User: The target is the sulfurtransferase TusA from Burkholderiales.

Target sequence: MEFQKEVDASGLNCPLPILRAKKALAEMQSGEVLHIIATDPGSARDFSAFAKQTGNELIESREEGKTFHFLMRRR

Starting antibody Fv, numbered sequentially along each chain: VH: QVQLVQSGAEVKKPGASVKVSCKAFGYTFTEFLIHWVRQAPGQGLEWVGWIVPSDGRTNYAQKFQGRVTMTRDTSISTAYMELSRLRSDDTAVYYCARRDGDEPGWAIWGQGTMVTVSS VL: DIQMTQSPSSVSASVGDRVTIACRASESISDDLNWYQQRPGKAPQLLIYAADTLASGVPSRFSGSGSGTDFTLTINSLQPEDFATYYCQQQFKSTKTFGGGTKLEIK

The predicted pose of the binder on its target:
């Protein structure tokens, strides 16, 4: 999947991955896609909730090993 | 305490391949991305790509697509960058680097590995 | 890819001088701009991230500013250890790019 911006939130704990993603999405245009890399264990739940609360679309949520990869489309 | 230690200098002929290693110390290897950056003699810095150590996912600069392969061995906390079909303009110091904590830039660098490509 | 253009390519200055180095991005990168210092024969060292935030342990004589496409690194009251090459780097896109570097030499 093509994405326009990437946030490396690896090694960061809640709430930092969400805060970095929020800042990034605010700087993006509608329809653009953000890739987030995270290792915080609660990330799948946190990003699912974040998408619902903000209206940004969670296109992909994948966990492999202890790393999460999210693709989010800016509303 | 956190440290990236790279393999030693290499001399290769055009058309060969080289594999540079980057061993991680002092942290959980799978928690941080490893970036690879090169610098030809007297030239600037050039990003080659990154690898996610926990799952092996990679992202390469377009210039290196098809010639670079980044891998890792989590059992020995080591990342690798292999560059194939070497040519003289691949002569460079190759660095691995990672982020330090929550600082977005890369504060932690390996010592560099000189790769010389000559006939 | 986003092109990063640094100017000047070299600058000659004396200890105690104030030096300003410019970096221009080919498209907006918001504040996702880092600065690195590299002394001869050494790996780069992070100076500034997010355009204006000093990395841990970096002296306060270094400062950064800018947003969008135009960024500056300022070194107040140059010290002997500051004679090095300086690189800007964008982290806005998934591909990362560096400027061509600015060599700061002793006059």
């Amino acid at each position: 999947m093509e994405f326009q911006k990437e946030v490396d939130a690896s090694g960061l704990n809640c709430p930092l991955p969400i805060l970095r993603a929020k800042k990034a999405l605010a700087e993006m245009q509608s329809g653009e896609v953000l890739h987030i890399i995270a290792t915080d264990p609660g990330s799948a739940r946190d990003f699912s909730a974040f998408a619902k609360q903000t209206g940004n679309e969670l296109i992909e949520s994948r966990e492999e090993g202890k790393t999460f990869h999210f693709l989010m489309r800016r509303r | 305490q956190v440290q990236l230690v790279q393999s030693g200098a290499e001399v290769k002929k055009p058309g060969a391949s080289v594999k540079v290693s980057c061993k991680a110390f002092g942290y959980t290897f799978t928690e941080f991305l490893i970036h690879w950056v090169r610098q030809a003699p007297g030239q600037g810095l050039e990003w080659v790509g990154w690898i996610v150590p926990s799952d092996g996912r990679t992202n390469y600069a377009q210039k290196f697509q098809g010639r670079v392969t980044m891998t890792r061995d989590t059992s020995i906390s080591t990342a690798y960058m292999e560059l194939s079909r070497l040519r003289s303009d691949d002569t460079a110091v190759y660095y691995c680097a990672r982020r330090d904590g929550d600082e977005p830039g890369w504060a932690i660098w390996g010592q560099g590995t000189m790769v010389t490509v000559s006939s | 890819d986003i092109q990063m253009t640094q100017s000047p390519s070299s600058v000659s200055a004396s200890v105690g001088d104030r030096v300003t180095i410019a970096c221009r991005a080919s498209e907006s990168i918001s504040d996702d701009l880092n600065w690195y210092q590299q002394r001869p024969g050494k790996a780069p060292q992070l100076l500034i991230y997010a355009a204006d935030t000093l990395a841990s342990g970096v002296p306060s004589r270094f400062s950064g500013s800018g947003s969008g496409t135009d960024f500056t690194l300022t070194i107040n009251s140059l010290q002997p250890e500051d004679f090095a090459t300086y690189y800007c780097q964008q982290q806005f896109k998934s591909t990362k790019t560096f400027g061509g570097g600015t060599k700061l030499e002793i006059k």

Advisor: Every structure and change in binding described here is a computed prediction rather than a measurement.

User: Indicate whether heavy p.Arg99Gln raises, lowers, or preserves binding to the target.

Advisor: It lowers predicted binding. Heavy Arg99, in CDR-H3, forms a salt bridge with target Asp8 and hydrogen bonds with the target's Ser10 side chain and Asp8 and Ser10 backbone. Shorter, neutral glutamine probably cannot sustain this network, though the variant has no reliable modelled position.

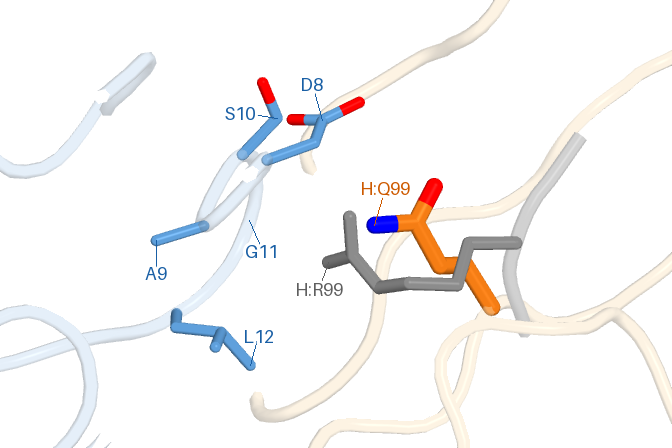
Heavy p.Arg99Gln, with the old side chain gray, the new one orange and target residues Asp8 through Leu12 blue. Throughout, dashed lines are the polar contacts of just the one model drawn; some don't hold up in repeat predictions, and the text doesn't count them.

User: Briefly: light p.Lys96Gln and binding?

Advisor: It is predicted to impair it. Light Lys96, in CDR-L3, makes a salt bridge with target Glu6. Glutamine's placement is uncertain, but losing the positive charge is the likely cost.

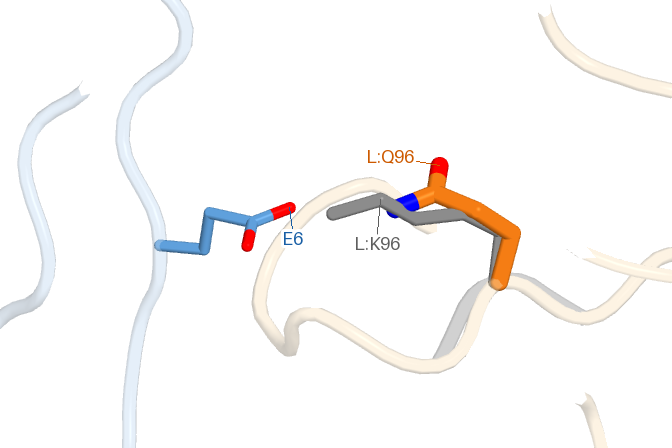
Light p.Lys96Gln laid onto the parent's pose, beside target Glu6.

User: Good or bad for binding: heavy p.Glu31Thr?

Advisor: Neither, as modelled. This CDR-H1 residue hydrogen bonds to target Ser10 and Gly11 through its backbone, which may explain why the side chain can change. Threonine keeps those bonds and also rests against Gly11, to no clear benefit. The parent sequence keeps glutamate.

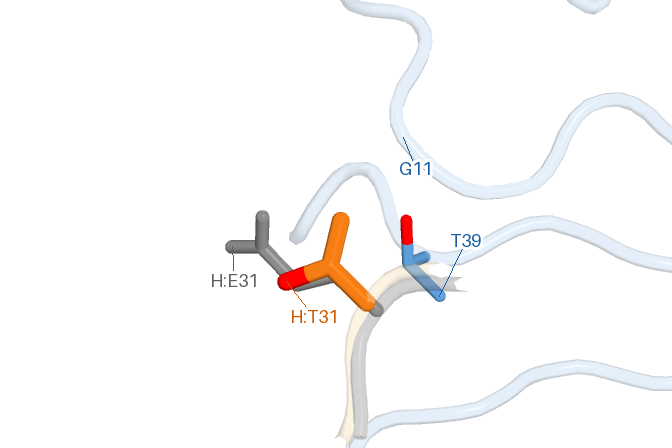
Heavy p.Glu31Thr near target Gly11 and Thr39.

User: Does the light p.Phe92Trp variant hold on to the target more tightly?

Advisor: Seemingly yes, by the prediction. Phenylalanine at this CDR-L3 position lies against target Lys5. Tryptophan also reaches target Glu27 and Met28 and gains a backbone-to-backbone hydrogen bond with target Glu6, while heavy Pro104 meets target Arg20. The larger ring plausibly covers this surface better. This variant becomes the parent sequence.

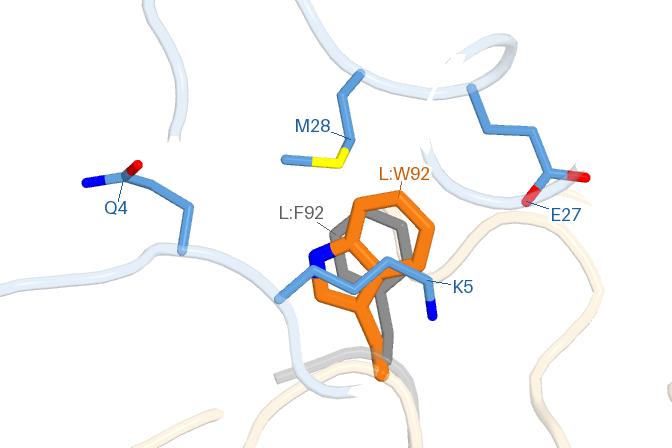
Light p.Phe92Trp among target Gln4, Lys5, Glu27 and Met28.

User: Does light p.Lys96Tyr raise, lower, or preserve binding?

Advisor: It lowers predicted binding sharply. Tyrosine cannot replace the salt bridge to target Glu6, and no dependable arrangement emerges. As with glutamine, the missing charge probably matters, and the ring may also fit poorly.

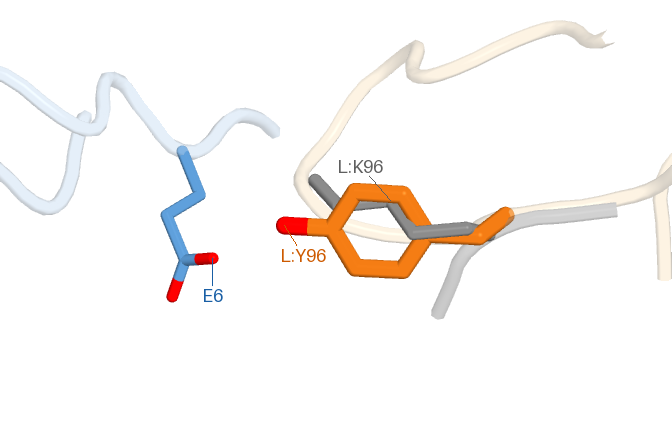
Light p.Lys96Tyr laid onto the parent's pose, beside target Glu6.

User: Briefly: heavy p.Ser54Ile and binding?

Advisor: It greatly impairs computed binding. Heavy Ser54, in CDR-H2, hydrogen bonds to target Thr67. Isoleucine has no hydroxyl and adds branched bulk. Either could be responsible, since the new contacts are unresolved.

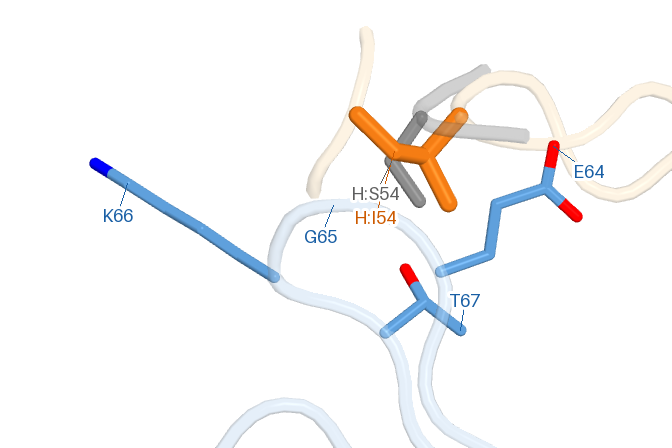
Heavy p.Ser54Ile beside target Glu64 through Thr67.

User: Good or bad for binding: heavy p.Arg99Phe?

Advisor: Very bad, the prediction says. Phenylalanine offers neither the charge nor the hydrogen bond donors that arginine presents to target Asp8 and Ser10. That is the probable cause, although the variant cannot be placed with confidence.

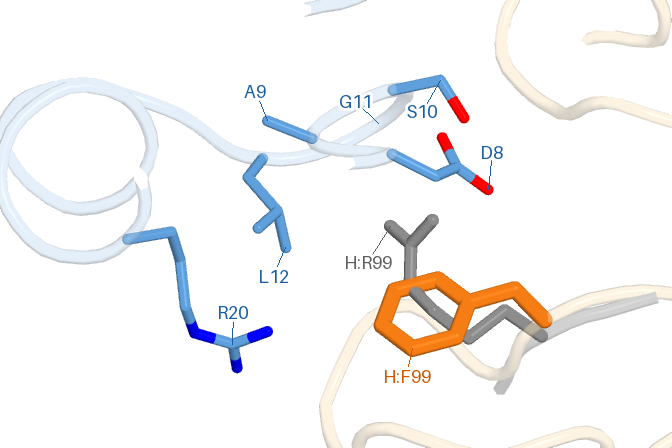
Heavy p.Arg99Phe laid onto the parent's pose, with target Asp8 through Leu12 and Arg20.

User: Does the heavy p.Trp50His variant hold on more tightly?

Advisor: Seemingly not; its predicted grip stays similar. Heavy Trp50, in CDR-H2, hydrogen bonds to target Glu6 and lies against it and target Ile37, whereas histidine only grazes Glu6. Light Trp92 trades its backbone bond with target Glu6 for one with target Lys5. Heavy Pro104 leaves target Arg20, and light Asp32 no longer sits near the like-charged target Glu27. These shifts may offset one another. The parent sequence keeps heavy Trp50.

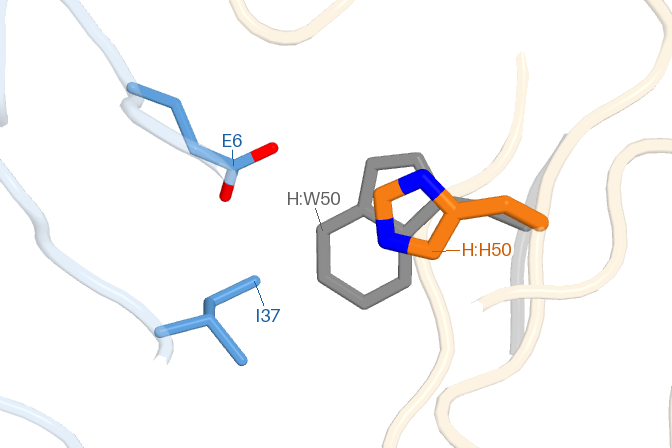
Heavy p.Trp50His near target Glu6 and Ile37.

User: Indicate whether heavy p.Ser54Asn raises, lowers, or preserves binding.

Advisor: It is expected to lower it. Asparagine can form hydrogen bonds, but the structure is too uncertain to show whether it keeps serine's bond to target Thr67. Together with isoleucine, it suggests that small size matters here as well as polarity.

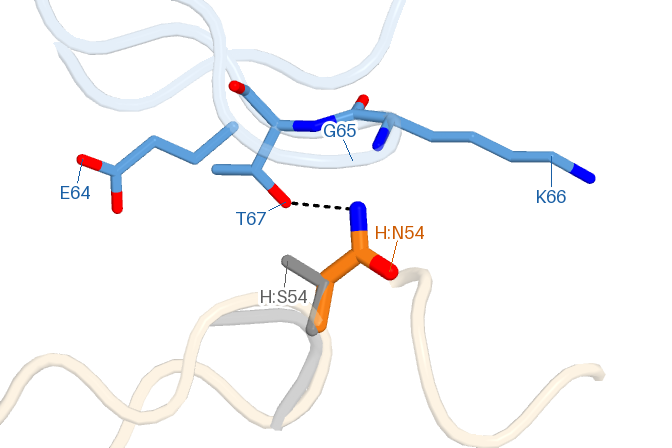
Heavy p.Ser54Asn beside target Glu64 through Thr67.

User: Briefly: heavy p.Asp102Glu and binding?

Advisor: It improves modelled binding. Heavy Asp102, in CDR-H3, touches target Leu12 and hydrogen bonds through its backbone to target Arg20. Glutamate keeps both and extends to Leu16 on the target's helix, though heavy Pro104 loses contact with Arg20. The charge is unchanged, so the extra reach probably explains the gain. The swap joins the parent sequence.

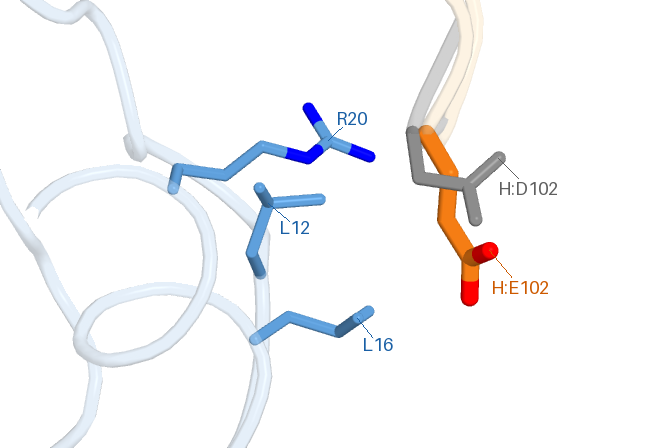
Heavy p.Asp102Glu with target Leu12, Leu16 and Arg20.

User: Good or bad for binding: heavy p.Asp55Met?

Advisor: Very bad, as computed. Heavy Asp55, in CDR-H2, hydrogen bonds to target His69 while lying against the like-charged target Glu64. Methionine still touches Glu64 and removes that repulsion, but both it and heavy Arg57 are left without hydrogen bonds to His69. Those bonds appear to outweigh the charge relief.

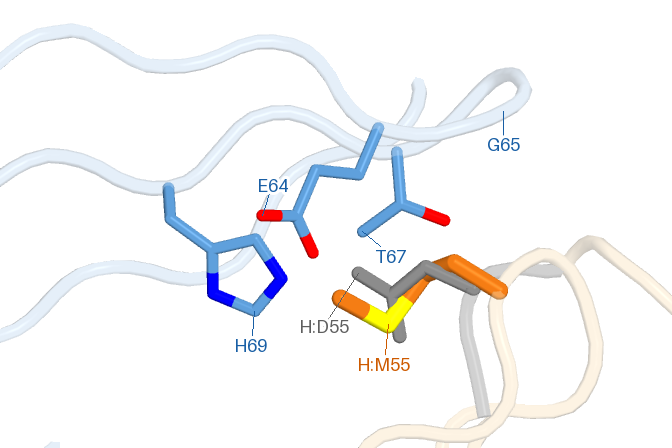
Heavy p.Asp55Met near target Glu64, Thr67 and His69.

User: Does the heavy p.Arg99Tyr variant hold on more tightly?

Advisor: Seemingly not; its predicted grip loosens greatly. Where tyrosine settles is unclear, but a hydroxyl on a rigid, neutral ring is unlikely to reproduce arginine's bonds to target Asp8 and Ser10.

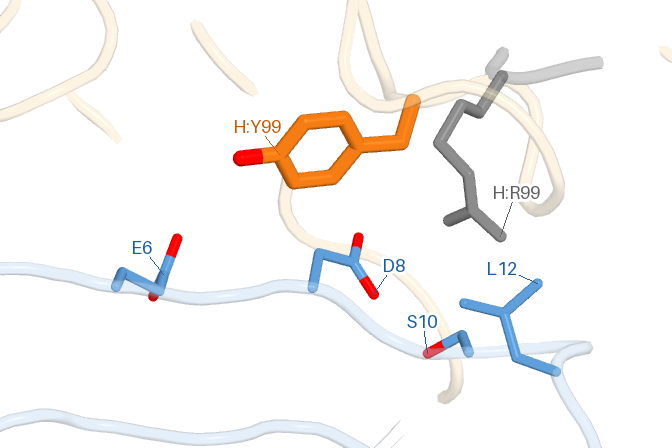
Heavy p.Arg99Tyr with target Glu6, Asp8, Ser10 and Leu12.

User: Does light p.Asp32Gln raise, lower, or preserve binding?

Advisor: It lowers computed binding steeply. Light Asp32, in CDR-L1, forms a salt bridge with target Lys5 and sits near target Glu27. The glutamine variant yields no trustworthy geometry. Neutralizing this position presumably loses more in attraction than it saves in repulsion.

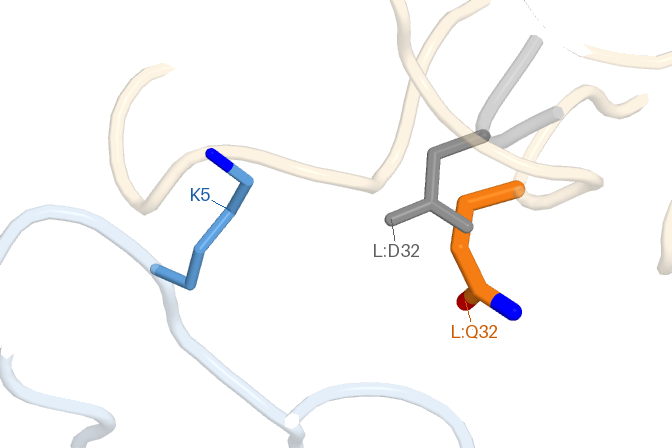
Light p.Asp32Gln beside target Lys5.

User: Briefly: heavy p.Arg99Ile and binding?

Advisor: It severely impairs predicted binding. Isoleucine's side chain cannot make polar bonds to target Asp8 or Ser10, and the complex is again poorly defined. Polar, aromatic and aliphatic replacements all fall short, suggesting that this site depends on arginine's charge, reach and donors.

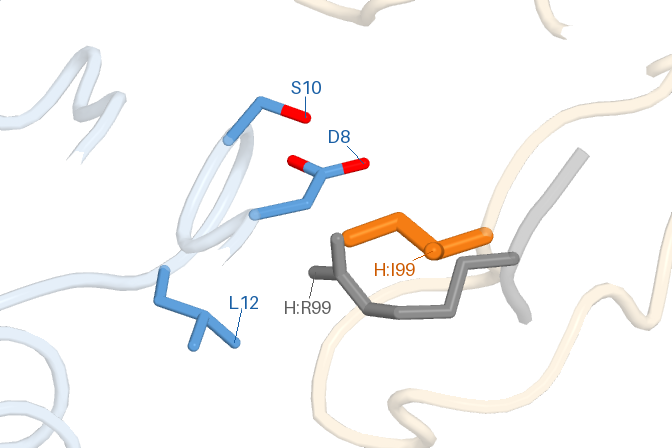
Heavy p.Arg99Ile near target Asp8, Ser10 and Leu12.

User: Good or bad for binding: light p.Trp92Phe?

Advisor: Very bad, by the prediction. In the current parent, light Trp92 spans target Lys5, Glu27 and Met28 and hydrogen bonds to the target backbone at Gln4 and Glu6. Phenylalanine engages only Lys5, through packing and a backbone bond, and light Ser94 loses a hydrogen bond to target Glu6. This reversal supports the value of the larger ring.

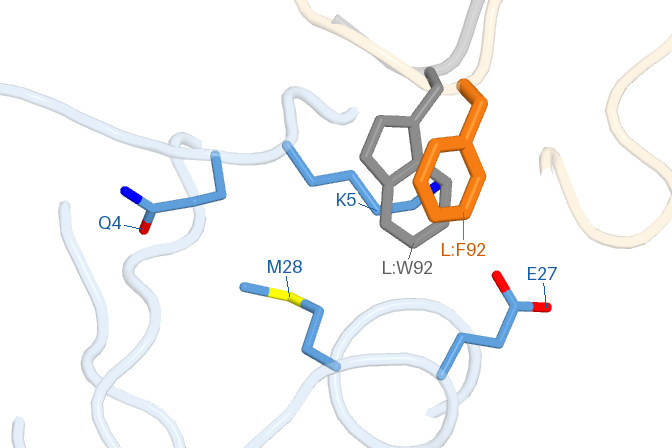
Light p.Trp92Phe among target Gln4, Lys5, Glu27 and Met28.

User: Does the heavy p.Glu102Ile variant hold on more tightly?

Advisor: Seemingly not; its modelled grip is far looser. Glutamate touches target Leu12 and Leu16, which might seem to invite a hydrophobic residue, but isoleucine gives no reliable contacts to compare. Both aspartate and glutamate are tolerated, so negative charge near target Arg20 may help, or isoleucine's branching may disturb the loop.

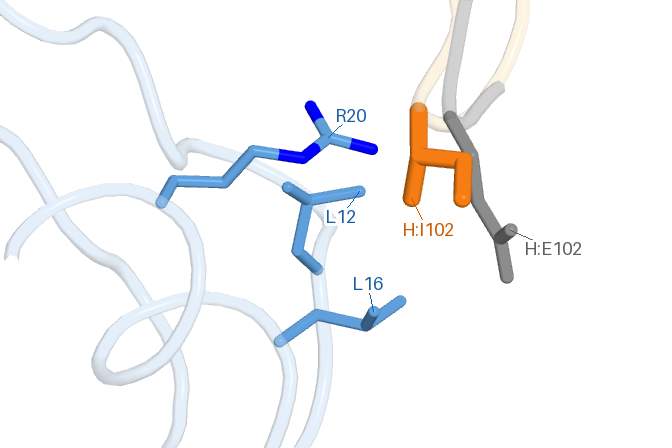
Heavy p.Glu102Ile laid onto the parent's pose, with target Leu12, Leu16 and Arg20.

User: Indicate whether heavy p.Trp50Tyr raises, lowers, or preserves binding.

Advisor: It raises predicted binding greatly. In the current parent, heavy Trp50 lies against target Glu6 and Ile37 without its earlier hydrogen bond. Tyrosine gives up Ile37 but both touches and hydrogen bonds to Glu6, while light Ser94 loses its own bond to that residue. The hydroxyl may reach the carboxylate better than tryptophan or the shorter histidine can, though these contacts do not fully explain so large a gain. This variant becomes the parent sequence.

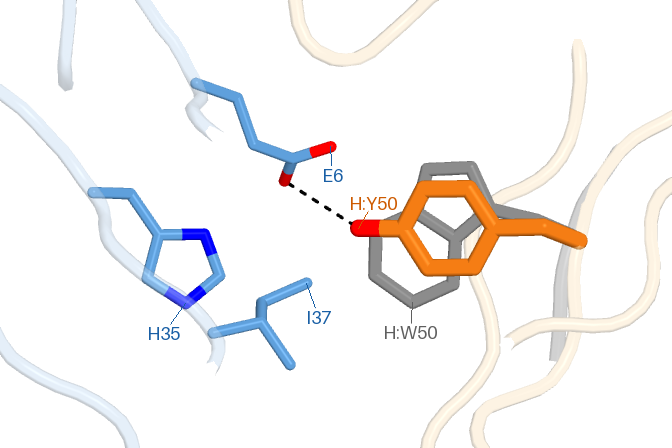
Heavy p.Trp50Tyr near target Glu6, His35 and Ile37.

User: Briefly: light p.Asp31Tyr and binding?

Advisor: It is predicted to impair it severely. Light Asp31, in CDR-L1, forms a salt bridge with target Lys23 close to target Glu27. Tyrosine loses the bridge and merely brushes Glu27. As at light Asp32, pairing with a lysine seems worth the nearby like charge.

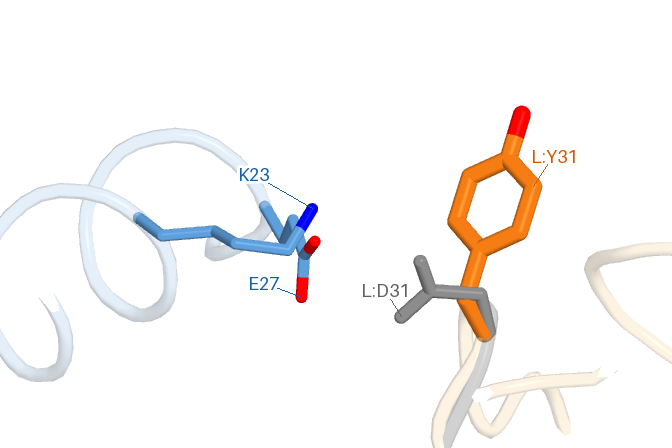
Light p.Asp31Tyr beside target Lys23 and Glu27.

User: Which design ranks best overall?

Advisor: The one carrying light p.Phe92Trp + heavy p.Asp102Glu + heavy p.Trp50Tyr. Its predicted binding is far better than the starting design's, and its interface is modelled with confidence.

Final sequence: VH: QVQLVQSGAEVKKPGASVKVSCKAFGYTFTEFLIHWVRQAPGQGLEWVGYIVPSDGRTNYAQKFQGRVTMTRDTSISTAYMELSRLRSDDTAVYYCARRDGEEPGWAIWGQGTMVTVSS VL: DIQMTQSPSSVSASVGDRVTIACRASESISDDLNWYQQRPGKAPQLLIYAADTLASGVPSRFSGSGSGTDFTLTINSLQPEDFATYYCQQQWKSTKTFGGGTKLEIK

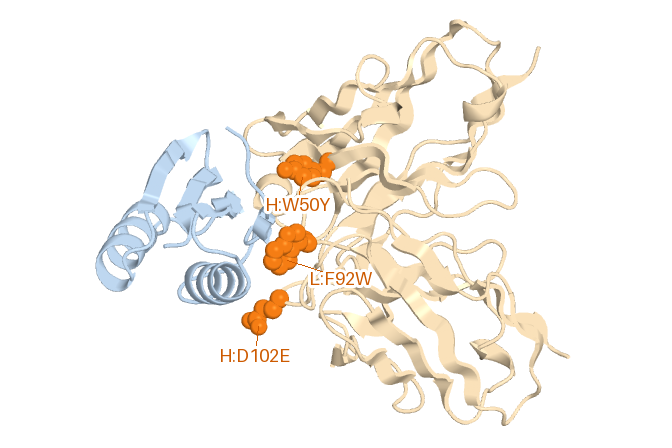
The whole final complex, with the target pale blue, the binder pale orange and the side chains that differ from the start as orange spheres.

User: What does this target want from a binder?

Advisor: The predictions favor matched charges: heavy Arg99 for target Asp8 and the adjoining loop, light Lys96 for target Glu6, and light Asp31 and Asp32 for target Lys23 and Lys5. Along the target's strand at Thr67 and His69, they favor the short hydrogen bonding side chains of heavy Ser54 and Asp55.

Around those anchors, they favor a broad tryptophan ring at light 92, a tyrosine at heavy 50 that bonds to target Glu6, and a glutamate at heavy 102 long enough to reach target Leu16. Heavy 31, which bonds through its backbone, accepts either glutamate or threonine.

They disfavor neutralizing the salt bridges, enlarging heavy Ser54, and trading the acids at heavy 55 or 102 for hydrophobic residues, even where a nearby like charge or leucine makes the swap look attractive.